Student: The target is a molecular chaperone, or one domain of it: MTRKTIVSTVEVLGQSDTYTLRELCERGGVNAEFIIELVSYGVIAPVEERPAHQWQFDTLALARLSRAMRLQRDLQLNLPGLAMSLDLLDEVNELRREVARLNQQLSRLIAD

The starting binder is this nanobody: EVQLVESGGGLVQAGGSLRLSCVASGIDVGFDFLAWYRQPPGNERDWVATILLGFTSYADSVKGRFTVSRDNAKNTLYLQMNSLEPEDTATYYCWDDFGEIWGQGTLVTVSS

Predicted structure:
Amino acid sequence: MTRKTIVSTVEVLGQSDTYTLRELCERGGVNAEFIIELVSYGVIAPVEERPAHQWQFDTLALARLSRAMRLQRDLQLNLPGLAMSLDLLDEVNELRREVARLNQQLSRLIAD
Amino acid sequence: EVQLVESGGGLVQAGGSLRLSCVASGIDVGFDFLAWYRQPPGNERDWVATILLGFTSYADSVKGRFTVSRDNAKNTLYLQMNSLEPEDTATYYCWDDFGEIWGQGTLVTVSS
Repeated sequence: MTRKTIVSTVEVLGQSDTYTLRELCERGGVNAEFIIELVSYGVIAPVEERPAHQWQFDTLALARLSRAMRLQRDLQLNLPGLAMSLDLLDEVNELRREVARLNQQLSRLIAD
Repeated sequence: EVQLVESGGGLVQAGGSLRLSCVASGIDVGFDFLAWYRQPPGNERDWVATILLGFTSYADSVKGRFTVSRDNAKNTLYLQMNSLEPEDTATYYCWDDFGEIWGQGTLVTVSS
């Protein structure tokens, strides 16, 4: 699973807190049906497989939910489109982090 | 197109207060994953605070002194900075996670 989608984002979220479906709906203003659909399609996942009223989501899942909402708002994607787009964005970000890491290593070798 | 425009920076005495604004377009401050960073002179950008689906988190160095808030009607993110110290001197940036977009920054100088 590619939960580490953006290194800087993961670093700044750094907390191990989890949030229930109720908390996301009440405090986050997110539609419960939408979250349930995203889970059923595998776009986001709770930390453990459980009935929906017992779901807990970590901060990486929340970041992915936020991105899904933005894609749906901006591009009107259906669920398969959201899933594919989020997976592709995760891969792009992972590749960008690897390029940045390699460039930093190269710069240190050349400077030294 | 996403645009973030920071404002509200300036010179303030230690112990003082300042409120920064980040006026946003192309995003929704109510749902999108946003953060505040700062870059002290001659140093790297440091994470300050995050808002994600209405949930906030803060770097240890600013907890209790800084507060993130938002005005959805103006699509504006705020950073209230209290009990400012000379170490808070930096250019402050608003950041959009999805687009990996930075604002232009606003300079805050805290004099002793």

How does it sit?

Tutor: Structures and outcomes here are all computed predictions, with no lab measurement behind them. Numbering is sequential along each chain, not by an antibody scheme.

The binder covers a mostly helical surface. Its CDR1 residue F33 rests on target T9, L13 and A63, while framework Y37 and W47 cover target V12. In CDR2, L52, L53 and F55 gather around target L62. Beside this largely hydrophobic patch, binder D32, D96, D97 and E100 form salt bridges with target R73, R70, R67 and R96, respectively.

Student: Binder F98, in CDR3, lies against target R67, R70, L71 and L89. How's binding affected by F98L?

Tutor: It isn't, really, in the prediction, so F98 stays. Leucine loses target L89 but keeps the other partners, and binder D32 gains contact with target R70. A smaller hydrophobic side chain seems sufficient.

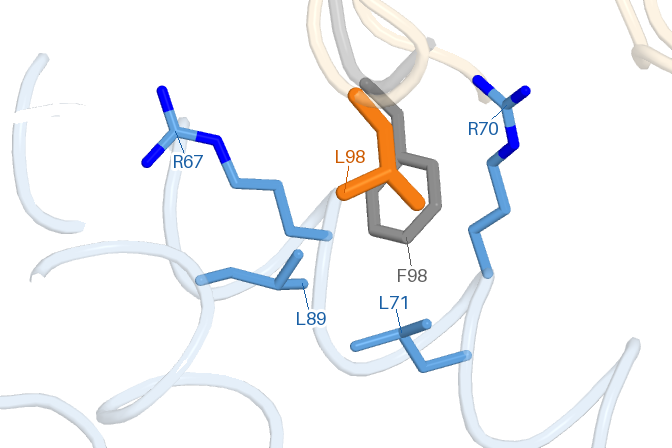
F98L beside target R67, R70, L71 and L89, with the old side chain gray, the new one orange and target residues blue. Only one of the repeated predictions is pictured each time, with dashes for its possible hydrogen bonds; the description keeps to bonds found in a majority of the models.

Student: Binder D96, also in CDR3, pairs with target R70. Would D96S be a step backward?

Tutor: Yes, predicted binding worsens greatly. No reliable pose emerges, so new contacts can't be read. Serine is short and neutral, and losing the charge opposite the arginine is a plausible cause.

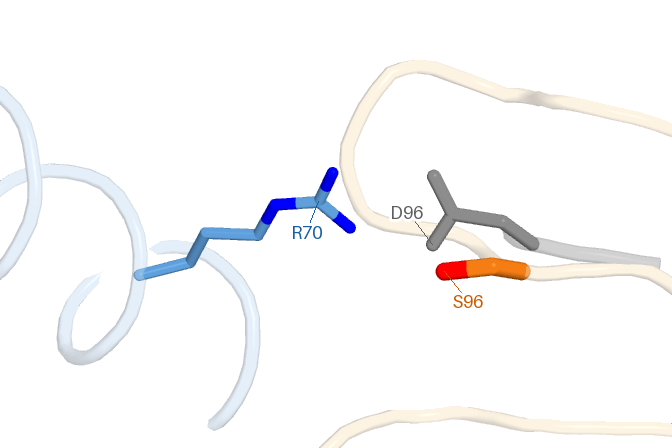
D96S laid onto the earlier pose, with target R70.

Student: In CDR1, binder D28 only grazes target R73. Does D28E confer improved recognition of the target?

Tutor: No; predicted recognition is essentially unaffected, and D28 stays. The longer glutamate reaches target R73 for packing and a salt bridge, and binder T50 meets target L13. Perhaps the charge pair only repays the cost of ordering and desolvating a flexible side chain.

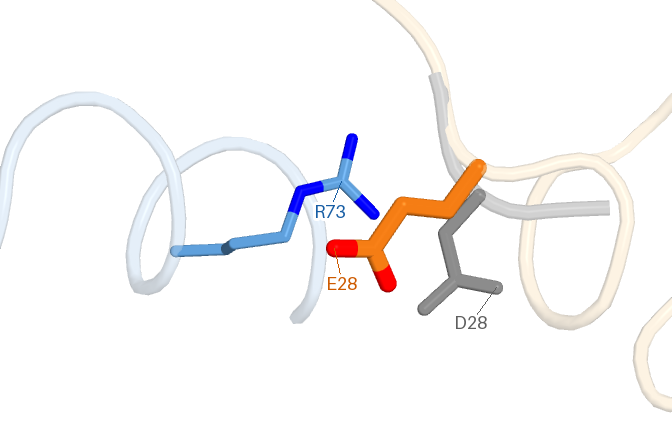
D28E with target R73.

Student: Binder L53, in CDR2, rests on target L62 and L65. With L53P, is binding tightened or loosened?

Tutor: Greatly loosened, by the look of the prediction, with no dependable placement of the binder. Proline shortens the hydrophobic reach and constrains the backbone, which may distort the loop.

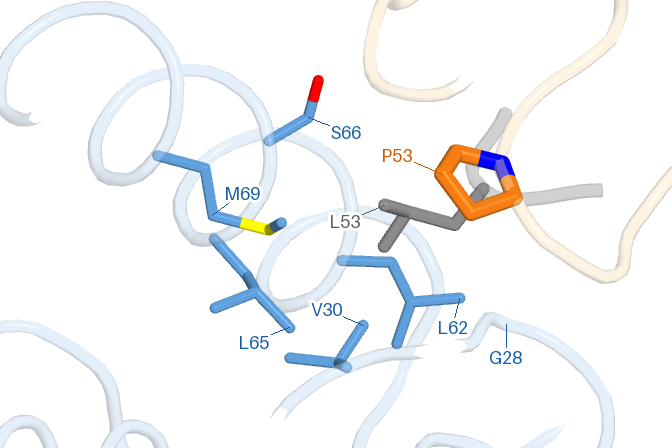
L53P laid onto the earlier pose, with target residues including V30, L62 and L65.

Student: Binder E100, in CDR3, forms a salt bridge with target R96. How's binding affected by E100R?

Tutor: Positively, in the prediction, and this mutant becomes the working design. The arginine hydrogen-bonds to the backbone of target V7, although it sits near the like charge of target R96. Its reach and hydrogen-bond donors may outweigh both the repulsion and the lost bridge.

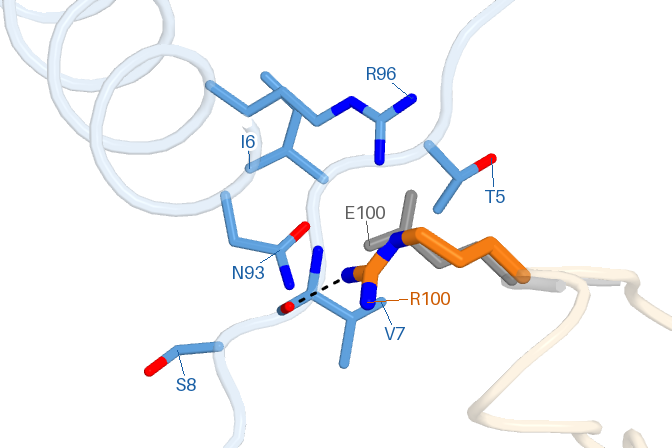
E100R with target residues including I6, V7 and R96.

Student: Binder F33, in CDR1, now touches target V12, L13 and A63, with a backbone hydrogen bond to S66. Would F33M be a step backward?

Tutor: No, a predicted step forward, and it joins E100R in the working design. Methionine settles against target T9 and L13. Binder D28 gains packing, a salt bridge and a backbone hydrogen bond with target R73, while binder D32 and D96 lose their bridges. A flexible hydrophobic chain may fit better than a rigid ring, though so much rearrangement obscures the cause.

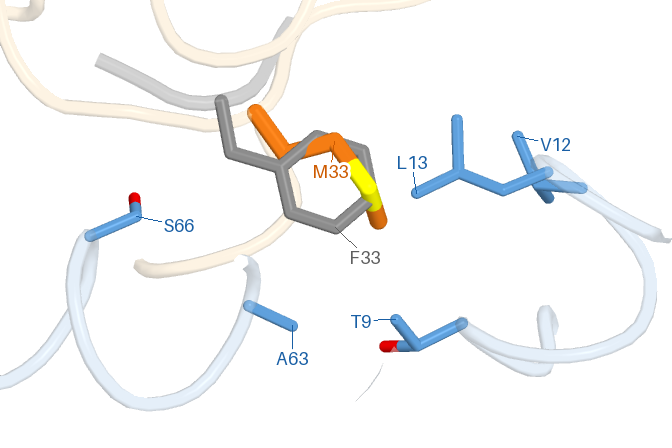
F33M with target T9, V12, L13, A63 and S66.

Student: Binder G30, in CDR1, scarcely meets target R73. Does G30T improve recognition?

Tutor: No; modelled recognition is about the same, so glycine stays. Threonine also just brushes target R73, and binder L53 picks up target M69. The added side chain apparently finds little to hold.

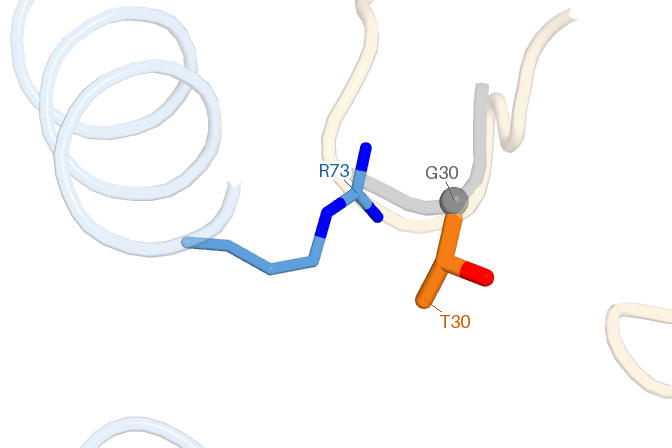
G30T with target R73.

Student: Binder M33 sits against target T9 and L13. With M33W, is binding tightened or loosened?

Tutor: Loosened severely, as computed, and no trustworthy pose remains. Phenylalanine and methionine are both accommodated here, so tryptophan's larger double ring probably exceeds the available room.

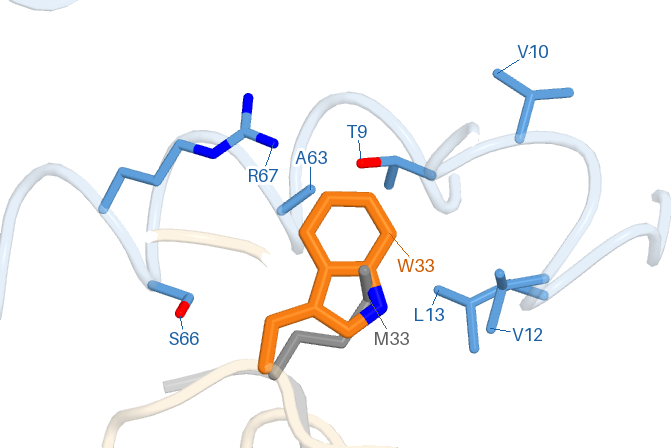
M33W laid onto the earlier pose, with target residues including T9, L13, A63 and S66.

Student: Binder W95, in CDR3, contacts target V7. How's binding affected by W95Y?

Tutor: Very negatively, according to the prediction, which leaves the binder's position uncertain. Tyrosine is aromatic but smaller and more polar. The tryptophan may support the loop as well as touching the target, since that contact alone hardly explains so large a loss.

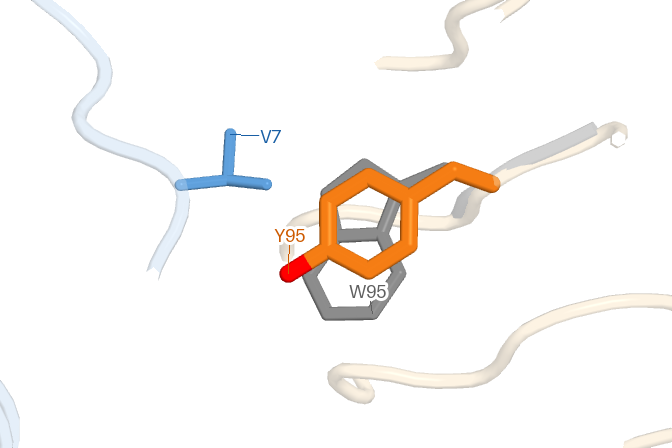
W95Y laid onto the earlier pose, with target V7.

Student: Binder T50, in CDR2, leans on target V12 and L13. Would T50N be a step backward?

Tutor: Yes, predicted binding worsens. Asparagine only skims target T59, and the pose shifts. Binder M33, Y37 and W47 gain contacts with target A63, V12 and Q15, respectively, but binder D28 and D32 lose some with target R73 and R70. A polar amide probably suits the hydrophobic patch less well than threonine with its methyl group.

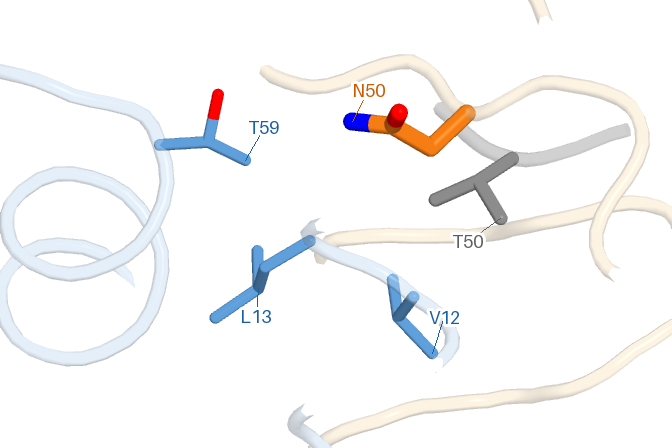
T50N with target V12, L13 and T59.

Student: Back at binder M33, against target T9 and L13, does M33R confer improved recognition?

Tutor: No, predicted recognition worsens sharply, without a credible pose to inspect. Arginine is flexible like methionine, but it is longer and would probably bury a charge among largely nonpolar neighbours.

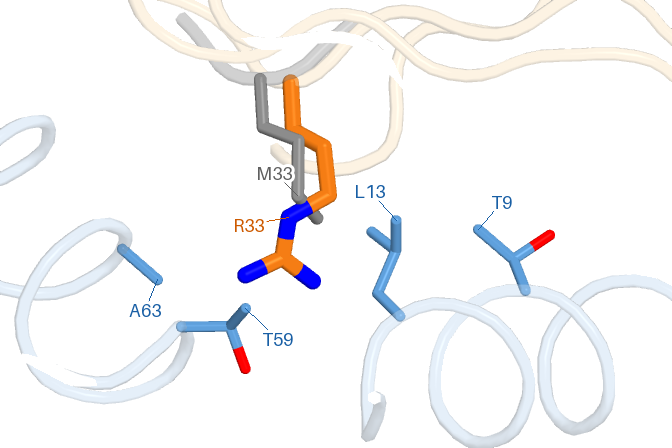
M33R with target T9, L13, T59 and A63.

Student: Binder G30 still makes only glancing contact with target R73. With G30Q, is binding tightened or loosened?

Tutor: Tightened, by the look of the model, so the working design now carries G30Q, F33M and E100R. Glutamine lightly brushes target G28 and G29. Binder D32 regains its bridge to target R73 as binder D28 lets go, and binder M33 and W95 gain target V10 and I6, respectively. Glutamine's own contacts explain little. The benefit may be indirect, through an adjustment that threonine doesn't produce.

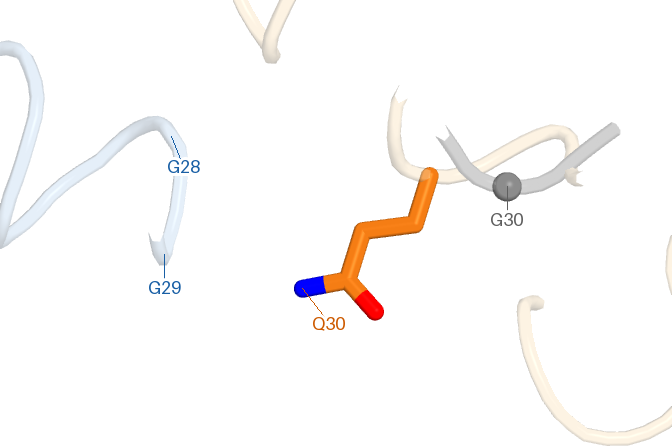
G30Q with target G28 and G29, the old binder laid onto the new pose.

Student: Binder G99, in CDR3, hardly reaches target R70. How's binding affected by G99A?

Tutor: Negatively, and by a large predicted margin. Alanine has no consistent target contact. Binder D28 and F31 engage target R73 while binder D32 loses its bridge there. Binder M33 loses a backbone hydrogen bond to target S66, and binder L52 leaves target A63. The loop may need a backbone shape or tight spacing that glycine allows.

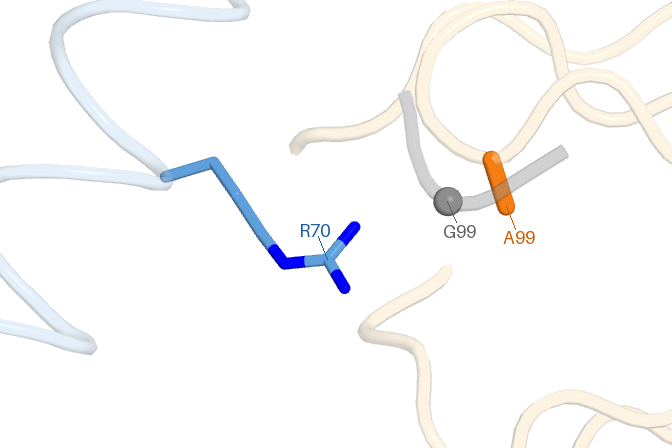
G99A with target R70.

Student: Binder F55, in CDR2, spreads over target Y19, E23, R27 and L62. Would F55V be a step backward?

Tutor: No, more like standing still in the prediction, and F55 stays. Valine keeps only target Y19. Elsewhere, binder L53 gains target L62 and binder D32 bridges to target R70, which may compensate.

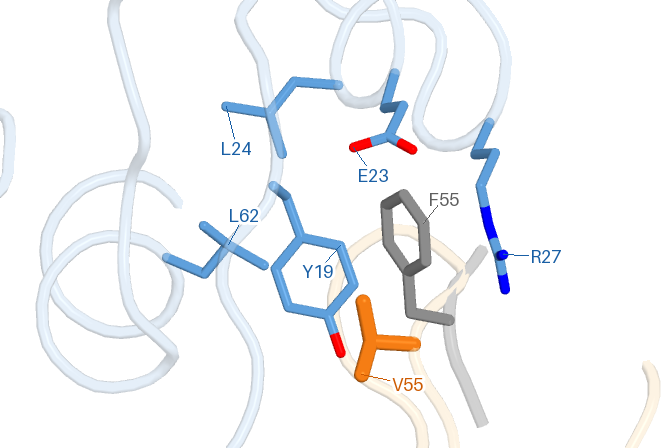
F55V with target Y19, E23, L24, R27 and L62.

Student: Binder D32, in CDR1, pairs with target R73. Does D32G improve recognition?

Tutor: No, computed recognition is far worse, and the complex has no convincing arrangement. Glycine removes the charge and frees the backbone. Since F33M improves the design while losing this bridge, loop shape may matter alongside charge.

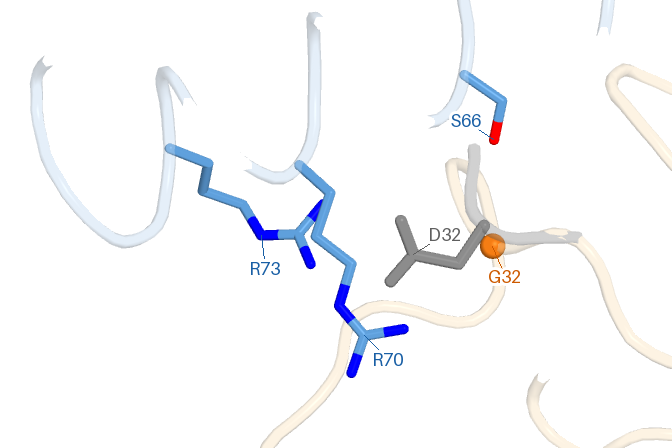
D32G laid onto the earlier pose, with target S66, R70 and R73.

Student: Binder F98 still contacts target R67, R70, L71 and L89. With F98P, is binding tightened or loosened?

Tutor: Much loosened, going by the prediction. Proline retains only target R70. Binder D32 switches its bridge from target R73 to R70 and binder T50 gains target V12, while binder M33 and R100 lose packing on target V10 and R96. Because leucine is tolerated, the likely trouble is proline's short reach or restricted backbone.

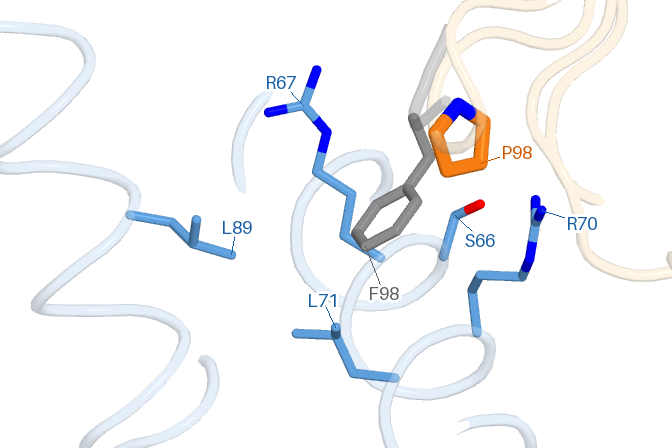
F98P with target S66, R67, R70, L71 and L89.

Student: And binder F55, on target Y19, E23, R27 and L62: how's binding affected by F55L?

Tutor: Negatively, as modelled, so the substitution isn't kept. Leucine holds on to all but target E23. Valine loses more contacts without a penalty, so neither contacts nor size alone explains this result.

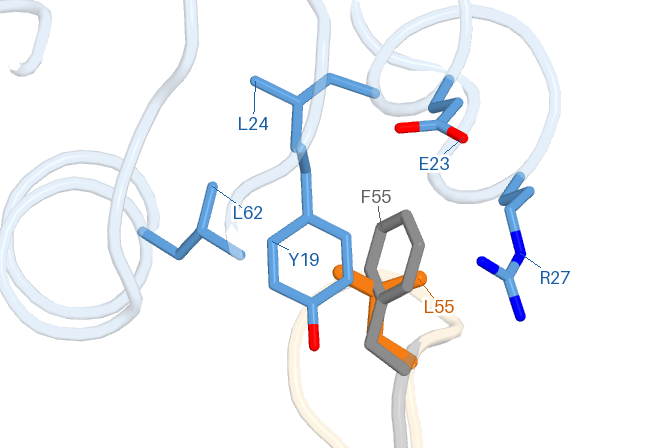
F55L with target Y19, E23, L24, R27 and L62.

Student: Which design comes out best overall?

Tutor: The one with G30Q, F33M and E100R. Its predicted binding is far better than the starting design's, and its interface is modelled with confidence: EVQLVESGGGLVQAGGSLRLSCVASGIDVQFDMLAWYRQPPGNERDWVATILLGFTSYADSVKGRFTVSRDNAKNTLYLQMNSLEPEDTATYYCWDDFGRIWGQGTLVTVSS

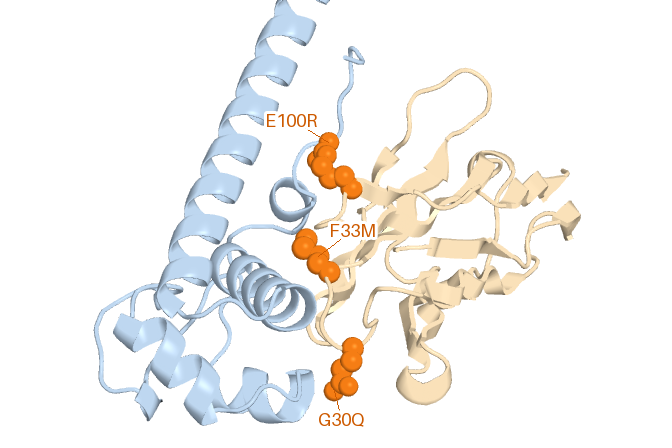
The final complex, with the target pale blue, the binder pale orange and side chains that differ from the start as orange spheres.

Student: So what does this target want from a binder?

Tutor: The predictions favor a fitted hydrophobic patch bordered by acidic residues. At binder position 33, against target T9, V10 and L13, methionine does best of those tried, while tryptophan and arginine do very poorly. Binder T50, L52 and L53 cover target L13, L62, A63 and L65, and binder W95 is preferred to tyrosine beside target I6. Binder position 98 takes phenylalanine or leucine, and position 55 does better with phenylalanine or valine than with leucine.

Binder D32, D96 and D97 meet target R73, R70 and R67, although D97's importance is untested. Charge matching isn't a complete guide: an extra bridge from binder position 28 brings no clear gain, and arginine beats glutamate at 100 despite nearby target R96. Glutamine is favored at binder position 30 even with little direct contact.

The predictions argue against proline at binder positions 53 and 98, asparagine at 50, stripping the aspartates at 32 and 96, and adding even a methyl group to G99.